# Reading a nanobody interface on a GIY-YIG nuclease

The starting design is a 122-residue nanobody set against a helix and neighboring strands of its target, a GIY-YIG nuclease family protein from Gammaproteobacteria. All structures and rankings here come from calculation, and no affinity has been measured.

Target sequence: MWSLYLVRTACDRLYTGITTDVERRFRQHSKGRGAKALRGKGPLTLEFHTPIGDRAQASRVEYRVKQLTRAQKEAVLIRQALPEHCLEPL

Starting nanobody: QVQLQESGGGLVQAGGSLRLSCAASGTTLSGNPTGWYRQAPGKERELVAGIYGNRPIVYADSVKGRFTISRDNAKNTVYLQMNSLKPEDTAVYYCAVVAPPSPDSLTRRLYWGQGTQVTVSS

Predicted complex (target, then binder):
Amino acid sequence: MWSLYLVRTACDRLYTGITTDVERRFRQHSKGRGAKALRGKGPLTLEFHTPIGDRAQASRVEYRVKQLTRAQKEAVLIRQALPEHCLEPL
Amino acid sequence: QVQLQESGGGLVQAGGSLRLSCAASGTTLSGNPTGWYRQAPGKERELVAGIYGNRPIVYADSVKGRFTISRDNAKNTVYLQMNSLKPEDTAVYYCAVVAPPSPDSLTRRLYWGQGTQVTVSS
């Protein structure tokens, strides 16, 4: 089971990722052992996560979420749900 | 325990105004994503307006320019000012907050109030 997540940095940027274990991955990011883009950007906040499915599905959703505007990503955090078009099959 | 109590709903003629209030306990609204949702009969619950810290406020396209969300941090209360009401605004309006279920939780949940009915007649 792959999940999509959003992490906020101390400088108020939103990072999109996928993982099979959200808590483990977030702790890796928080300890500076995760994504290069998040190193030294703490403290980090786990703003959102949701289960998606297999790796291929999660990768497609990740790509579509990365294309969202900042305002659209902020709406995800308020709604706690992805836009439906991000979840559509191929 | 997070609790949300809406008030201010009622019956109003088209073109009229209402102000909804949502008082929160068990969490603070200022630090958490907070919003107003509505659910009309036979439809899914939809976000109407949302506020999260000092970030840009989010409105549904159908209410932009007519509705205004605001927050009073001292009263731990969020408001929805609804102007130029239309019959299609008829719905149960819910307050919601995204908050952790416990102080130690890394994850958040969406908590709901009981709802307040808004009915707009032609």

Numbering is sequential along each chain, not by an antibody scheme. The binder's Pro33, Tyr37, Leu47 and Val58 gather around target Ile78 on the helix. In CDR2, Tyr52 hydrogen-bonds to target Glu47, and Arg55 forms salt bridges with target Asp12 and Glu74. CDR3 reaches the target's Glu23, Phe26, Glu47, His49 and Gln80.

Each round mutates the incumbent, the best nanobody so far.

## Round 1

In CDR3, Pro101 has no steady contact and Leu110 grazes target Ile78 and Arg79. What does P101I/L110Q do?

Prediction: The pair is predicted to improve binding and becomes the incumbent. Gln110 hydrogen-bonds to the backbone of target Ile78 and packs against Arg79 and Gln80, while Ile101 makes no steady contact. Binder Thr107 also gains a hydrogen bond to target His49. An amide suits exposed backbone, a plausible benefit, though neither mutation is tested alone.

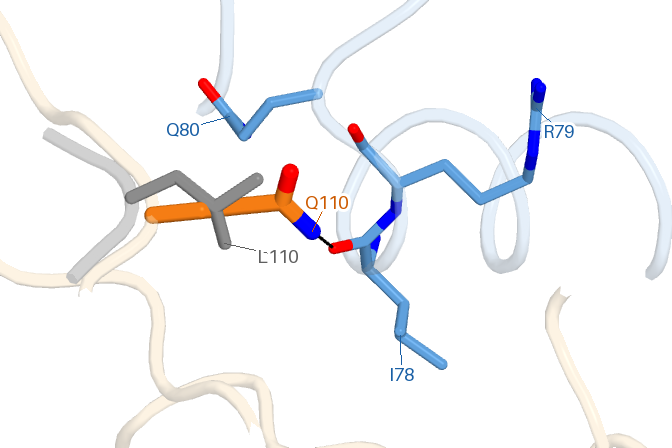
L110Q beside target Ile78, Arg79 and Gln80, with the old side chain gray, the new one orange and target residues blue. Only one of the repeated predictions is pictured each time, with dashes for its possible hydrogen bonds; a bond that most other predictions lack is treated as absent in the text.

## Round 2

Gly35 in CDR1 and Gly50 in CDR2 skim target Ile78, while Thr107 in CDR3 hydrogen-bonds to target His49. How does G35P/G50T/T107P fare?

Prediction: It ranks far worse, with no reliable pose. Prolines restrict the backbone and threonine adds bulk, but the cause cannot be singled out.

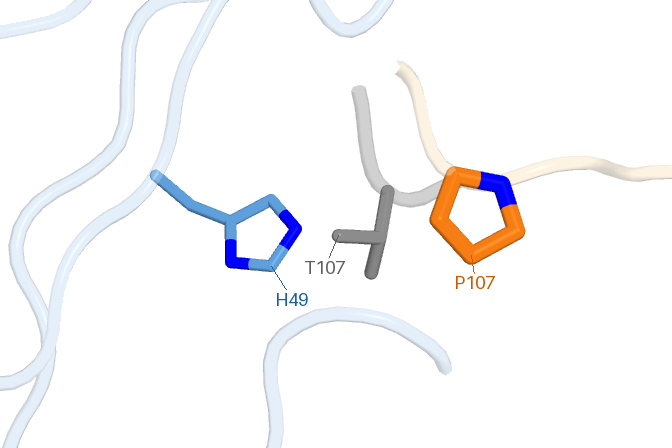
T107P near target His49, with the variant laid onto the earlier pose.

## Round 3

Thr34 in CDR1 only brushes target Ile78. Does T34V matter?

Prediction: The calculation favors it, and Val34 joins the incumbent. Valine swaps a hydroxyl for a methyl and touches the target just as lightly, so contacts do not explain the gain.

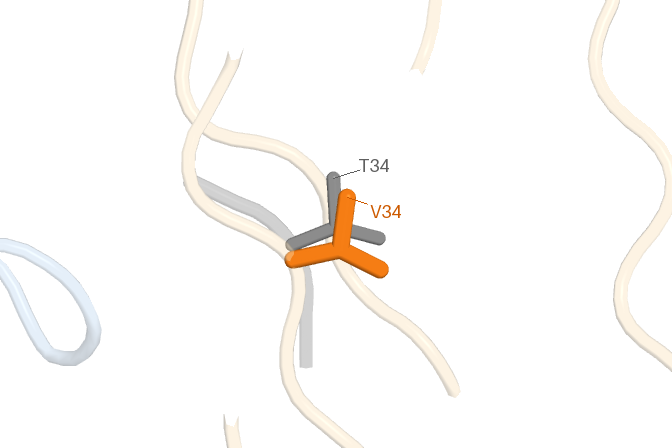
T34V, with no target residue close enough to draw.

## Round 4

In CDR3, Thr107 hydrogen-bonds to target His49 and Arg108 pairs with target Glu47. What follows from T107Y/R108Y?

Prediction: Predicted affinity is much lower. Tyr107 packs against His49 without the hydrogen bond, and Tyr108 trades the salt bridge for a hydrogen bond to the backbone of target Leu46. The rings apparently compensate poorly for the lost polar pairings.

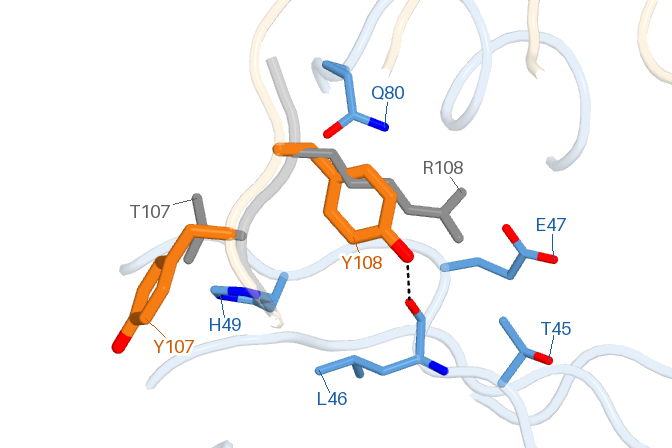
T107Y/R108Y near target Leu46, Glu47 and His49.

## Round 5

Tyr52 touches target Glu47 and Leu77, Val58 rests on target Ile78, and Ile101 has no steady partner. Where does Y52R/V58D/I101R rank?

Prediction: It ranks worse. Arg52 forms salt bridges with target Asp12 and Glu74 but approaches the positive Arg8 and Arg70. Asp58 leaves Ile78, and Arg101 finds no partner. Charge repulsion and lost hydrophobic packing could both contribute.

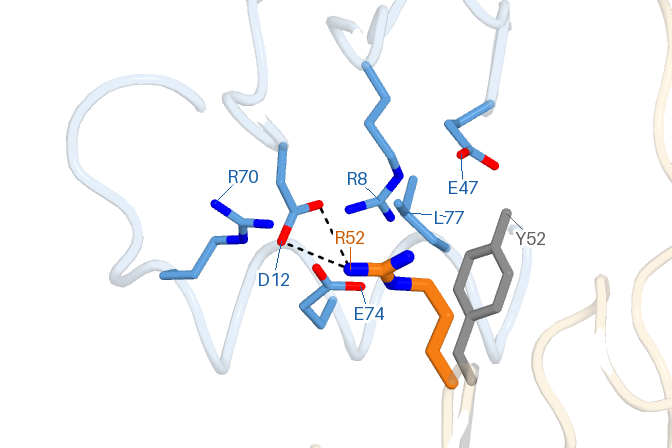
Y52R among target Arg8, Asp12, Glu47, Arg70, Glu74 and Leu77.

## Round 6

Asp104 in CDR3 has no steady target contact. What comes of D104E?

Prediction: The ranking is essentially unchanged, and the incumbent stays. Glu104 keeps the charge and, although longer, also finds no partner.

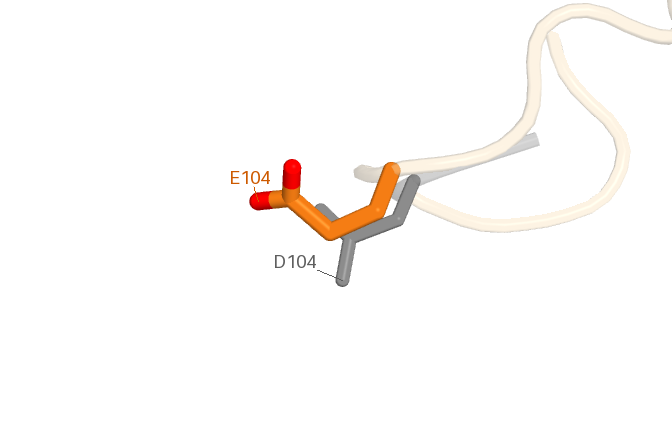
D104E, with no target residue near enough to show.

## Round 7

Leu106 packs against target Glu23, Phe26 and Leu46, and Thr107 against target His49. How does L106G/T107Q compare?

Prediction: It is far inferior by the score. Gly106 only grazes Leu46, Gln107 loses His49, and binder Gln110 loses its hydrogen bonds to the target backbone. Removing leucine's hydrophobic bulk may loosen CDR3 as a whole.

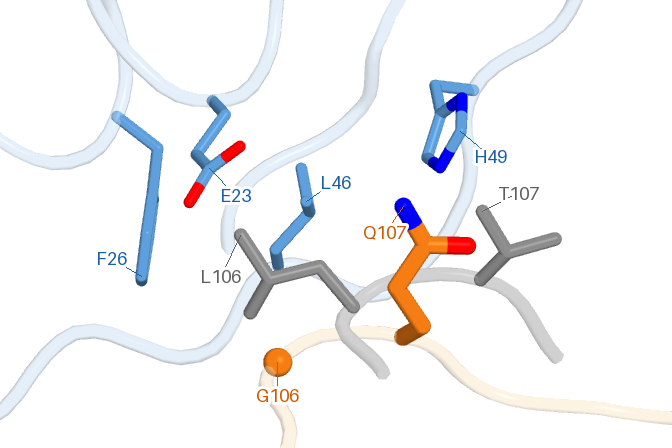
L106G/T107Q near target Glu23, Phe26, Leu46 and His49.

## Round 8

Gln110 now hydrogen-bonds to the backbone of both target Ile78 and Arg79, and packs against Arg79 and Gln80. What is the effect of Q110R?

Prediction: It is predicted to impair binding. Arg110 keeps the Arg79 contacts but loses Ile78 and Gln80. The shorter, neutral amide seems to fit this helix end better.

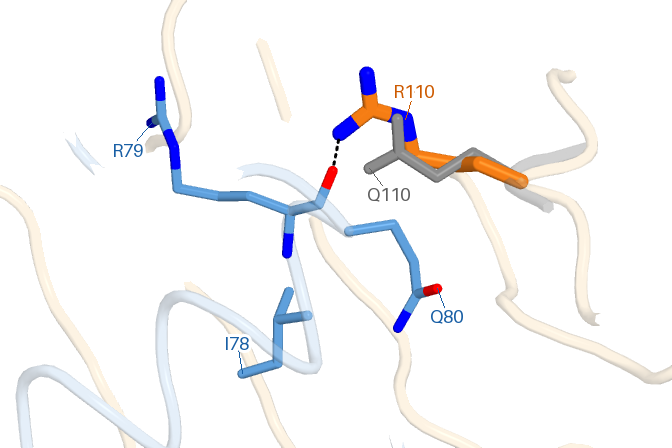
Q110R beside target Ile78, Arg79 and Gln80.

## Round 9

Val34 brushes target Ile78, while Tyr52 and Thr107 hydrogen-bond to target Glu47 and His49, respectively. What happens with V34R/Y52E/T107V?

Prediction: The calculation strongly disfavors it and finds no dependable pose. Glu52 might repel Glu47, and Val107 lacks threonine's hydroxyl, but these explanations are conjecture.

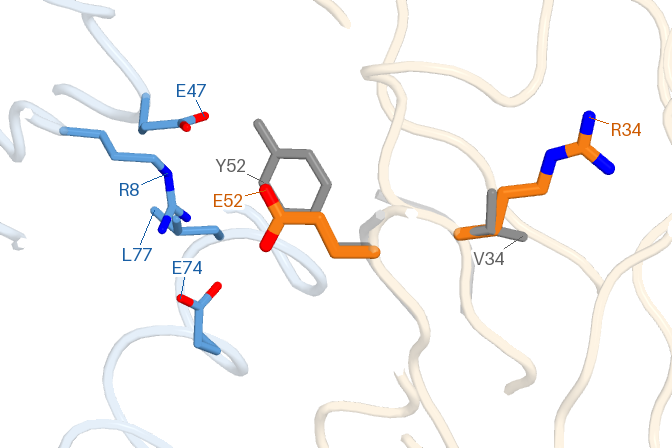
V34R/Y52E laid onto the earlier pose, near target Arg8, Glu47, Glu74 and Leu77.

## Round 10

Gly50 lies lightly against target Ile78, and Arg108 forms a salt bridge with target Glu47. How does G50E/R108K score?

Prediction: It ranks much worse. Lys108 preserves the bridge. Glu50 packs against Ile78, but the binder's Pro33, Tyr37 and Leu47 lose contacts with that helix, suggesting that the added side chain crowds them out.

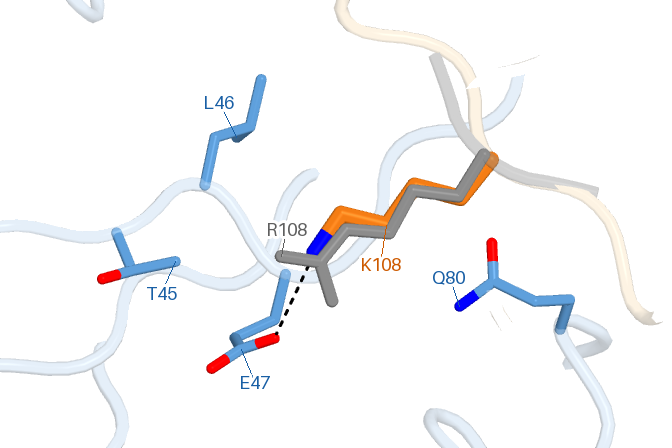
R108K near target Leu46, Glu47 and Gln80.

## Round 11

Tyr52 hydrogen-bonds to target Glu47, and Arg55 pairs with target Asp12 while packing against Arg8 and Glu74. What does Y52K/R55H bring?

Prediction: Predicted affinity falls sharply. Lys52 pairs with Glu47 but loses target Leu77 and nears Arg8. His55 hydrogen-bonds to Arg8 and Asp12, giving up the salt bridge and the Glu74 contact. Histidine may be too short and too weakly charged here.

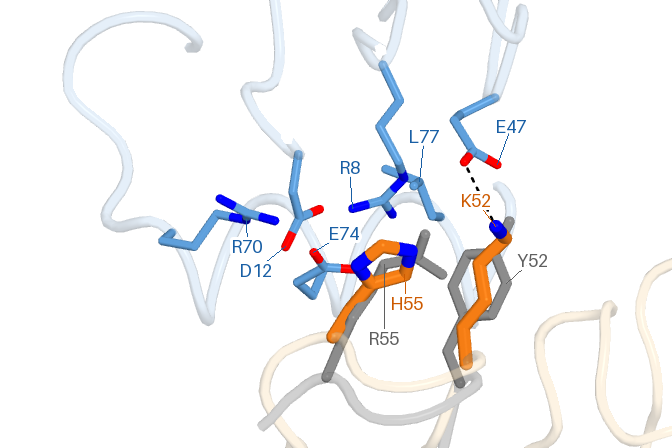
Y52K/R55H among target Arg8, Asp12, Glu47, Glu74 and Leu77.

## Round 12

Pro33 packs against target Leu77 and Ile78, Arg55 pairs with target Asp12, and Gln110 binds the helix backbone. What about P33D/R55Q/Q110N?

Prediction: The variant is far inferior by the score, and its placement is uncertain. A charge on a hydrophobic patch, a lost salt bridge and a shortened amide are all possible causes.

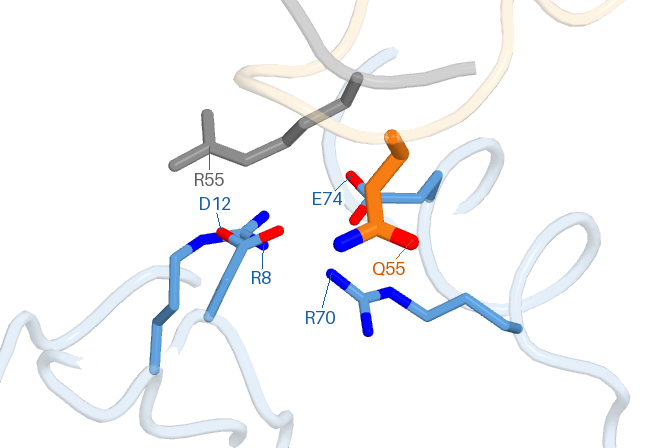
R55Q laid onto the earlier pose, near target Arg8, Asp12, Arg70 and Glu74.

## Round 13

Gly50 grazes target Ile78, Val58 packs against it, and Arg108 pairs with target Glu47. How does G50V/V58Q/R108K perform?

Prediction: It is predicted to impair binding greatly. Lys108 keeps the bridge and Val50 still only grazes Ile78, but Gln58 leaves that residue, as do binder Tyr37 and Leu47. Disrupted packing around the helix is a likely cost.

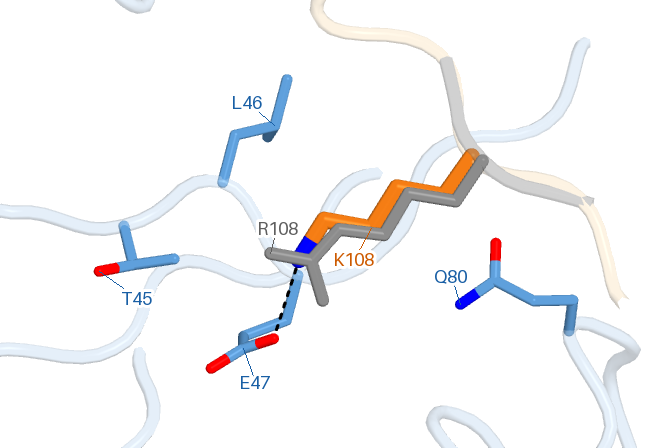
R108K alongside target Leu46, Glu47 and Gln80.

## Round 14

Tyr52 hydrogen-bonds to target Glu47 and packs against it and Leu77. What does Y52R do alone?

Prediction: It ranks far worse. Arg52 forms a salt bridge with Glu47 but sits near target Arg8 and loses Leu77, while binder Val58 loses target Ile78. In this setting, the bridge apparently cannot offset repulsion and lost packing.

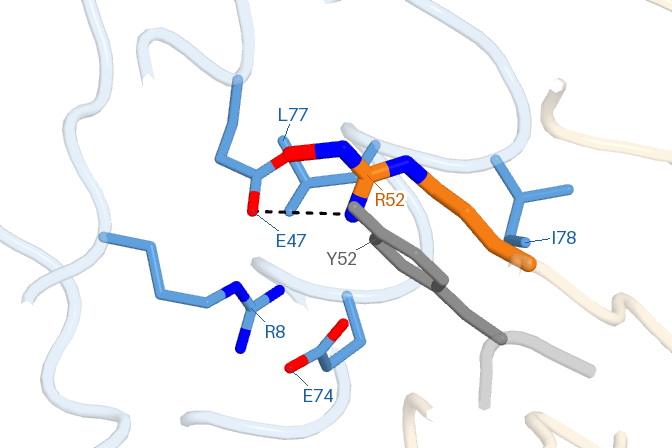
Y52R near target Arg8, Glu47, Glu74, Leu77 and Ile78.

## Round 15

Pro33 rests on target Leu77 and Ile78, Tyr52 touches target Glu47 and Leu77, and Asp104 has no steady contact. Where does P33I/Y52R/D104E land?

Prediction: Predicted affinity is higher, and all three mutations enter the incumbent. The pose shifts. Ile33 and Arg52 both pack against Ile78, Arg52 pairs with Glu47, and Glu104 brushes target Glu23. Binder Arg55 regains a salt bridge to target Glu74 and Ile101 reaches target Leu46, although binder Tyr37 and Leu47 leave Ile78.

Alone, Y52R is strongly disfavored and D104E is neutral. Ile33 may therefore enable a pose that suits arginine, but P33I is never tested by itself.

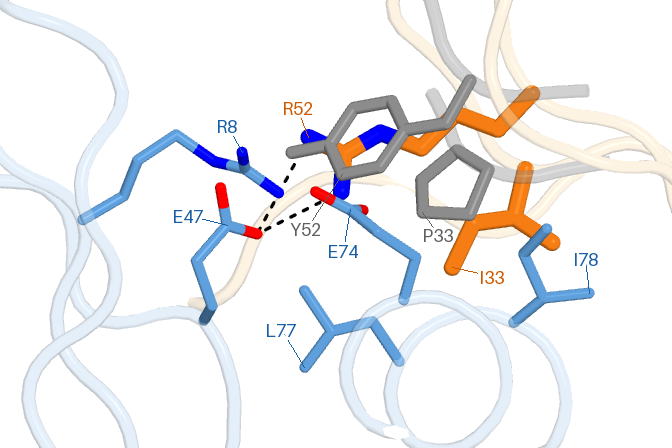
P33I/Y52R near target Arg8, Glu47, Glu74, Leu77 and Ile78.

## Round 16

Gly50 skims target Ile78, and Tyr59 in CDR2 makes a backbone hydrogen bond with target Arg79. What results from G50M/Y59D?

Prediction: The calculation strongly disfavors the pair. The pose moves, Met50 packs against Ile78 while binder Arg52 loses it, and Asp59 has no steady contact. Added bulk at position 50 may again displace its neighbors.

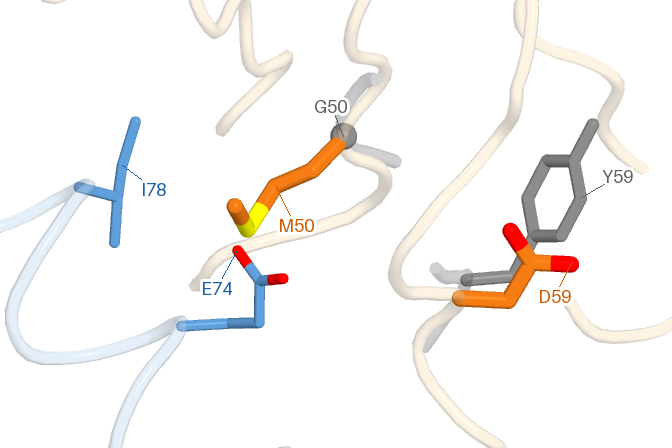
G50M/Y59D near target Glu74 and Ile78, with the old binder laid onto the new pose.

## Round 17

Ile33 packs against target Ile78, and Arg55 forms salt bridges with target Asp12 and Glu74. How does I33L/R55V rank?

Prediction: It ranks much worse. In a shifted pose, Leu33 moves to target Leu77, Val55 has no steady contact, and binder Arg52 and Val58 leave Ile78. Losing both salt bridges probably matters, though leucine's different shape may contribute.

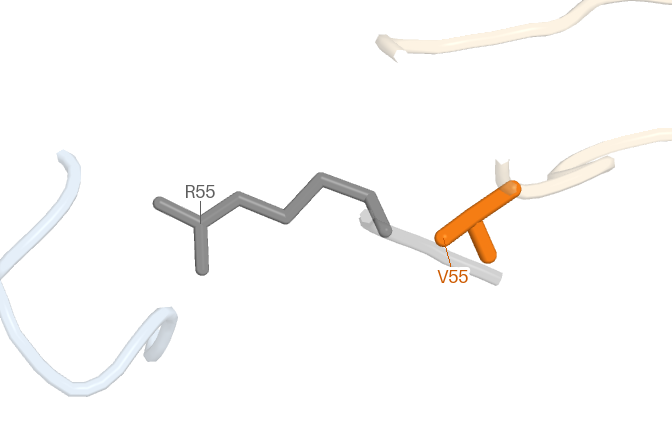
R55V with the old binder laid onto the new pose and no target residue close enough to draw.

## What the predictions favor

The best design is the incumbent from round 15, carrying P33I/T34V/Y52R/P101I/D104E/L110Q. It ranks far better than the start, and its interface is modelled with confidence.

Final nanobody: QVQLQESGGGLVQAGGSLRLSCAASGTTLSGNIVGWYRQAPGKERELVAGIRGNRPIVYADSVKGRFTISRDNAKNTVYLQMNSLKPEDTAVYYCAVVAPISPESLTRRQYWGQGTQVTVSS

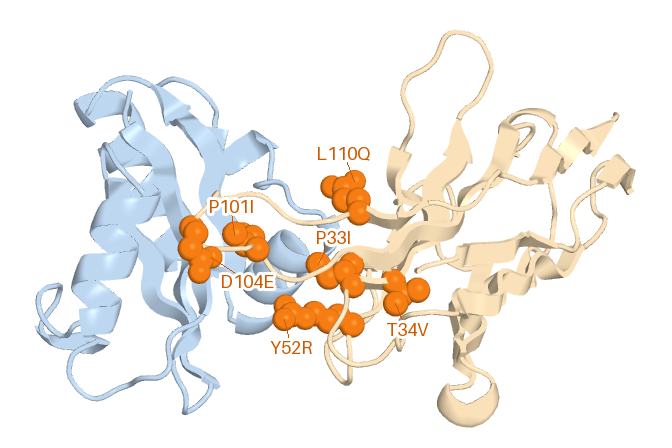
The final complex, with the target pale blue, the binder pale orange and side chains that differ from the start as orange spheres.

The predictions favor hydrophobic packing around target Ile78 and Arg79, supplied by the binder's Ile33, Leu47 and Val58. Target Asp12 and Glu74 suit a long, positive side chain, Arg55. Arg52 pairs with target Glu47 but is favored only alongside P33I/D104E.

CDR3 adds a second, largely hydrophobic patch. Ile101 lies along the target strand from Leu46 to His49, Pro103 meets target Phe26, and Leu106 covers target Val22, Glu23 and His49. Valine is preferred to threonine at binder position 34, and glutamine to arginine at 110, although neither is among the final pose's main contacts.

The calculations argue against enlarging Gly50, making Val58 polar, stripping Leu106 of its side chain, or replacing Arg55, Thr107 or Arg108. These warnings all come from combined mutations, so each is provisional. Above all, a new contact is not reliably favored when it costs the existing packing around target Ile78.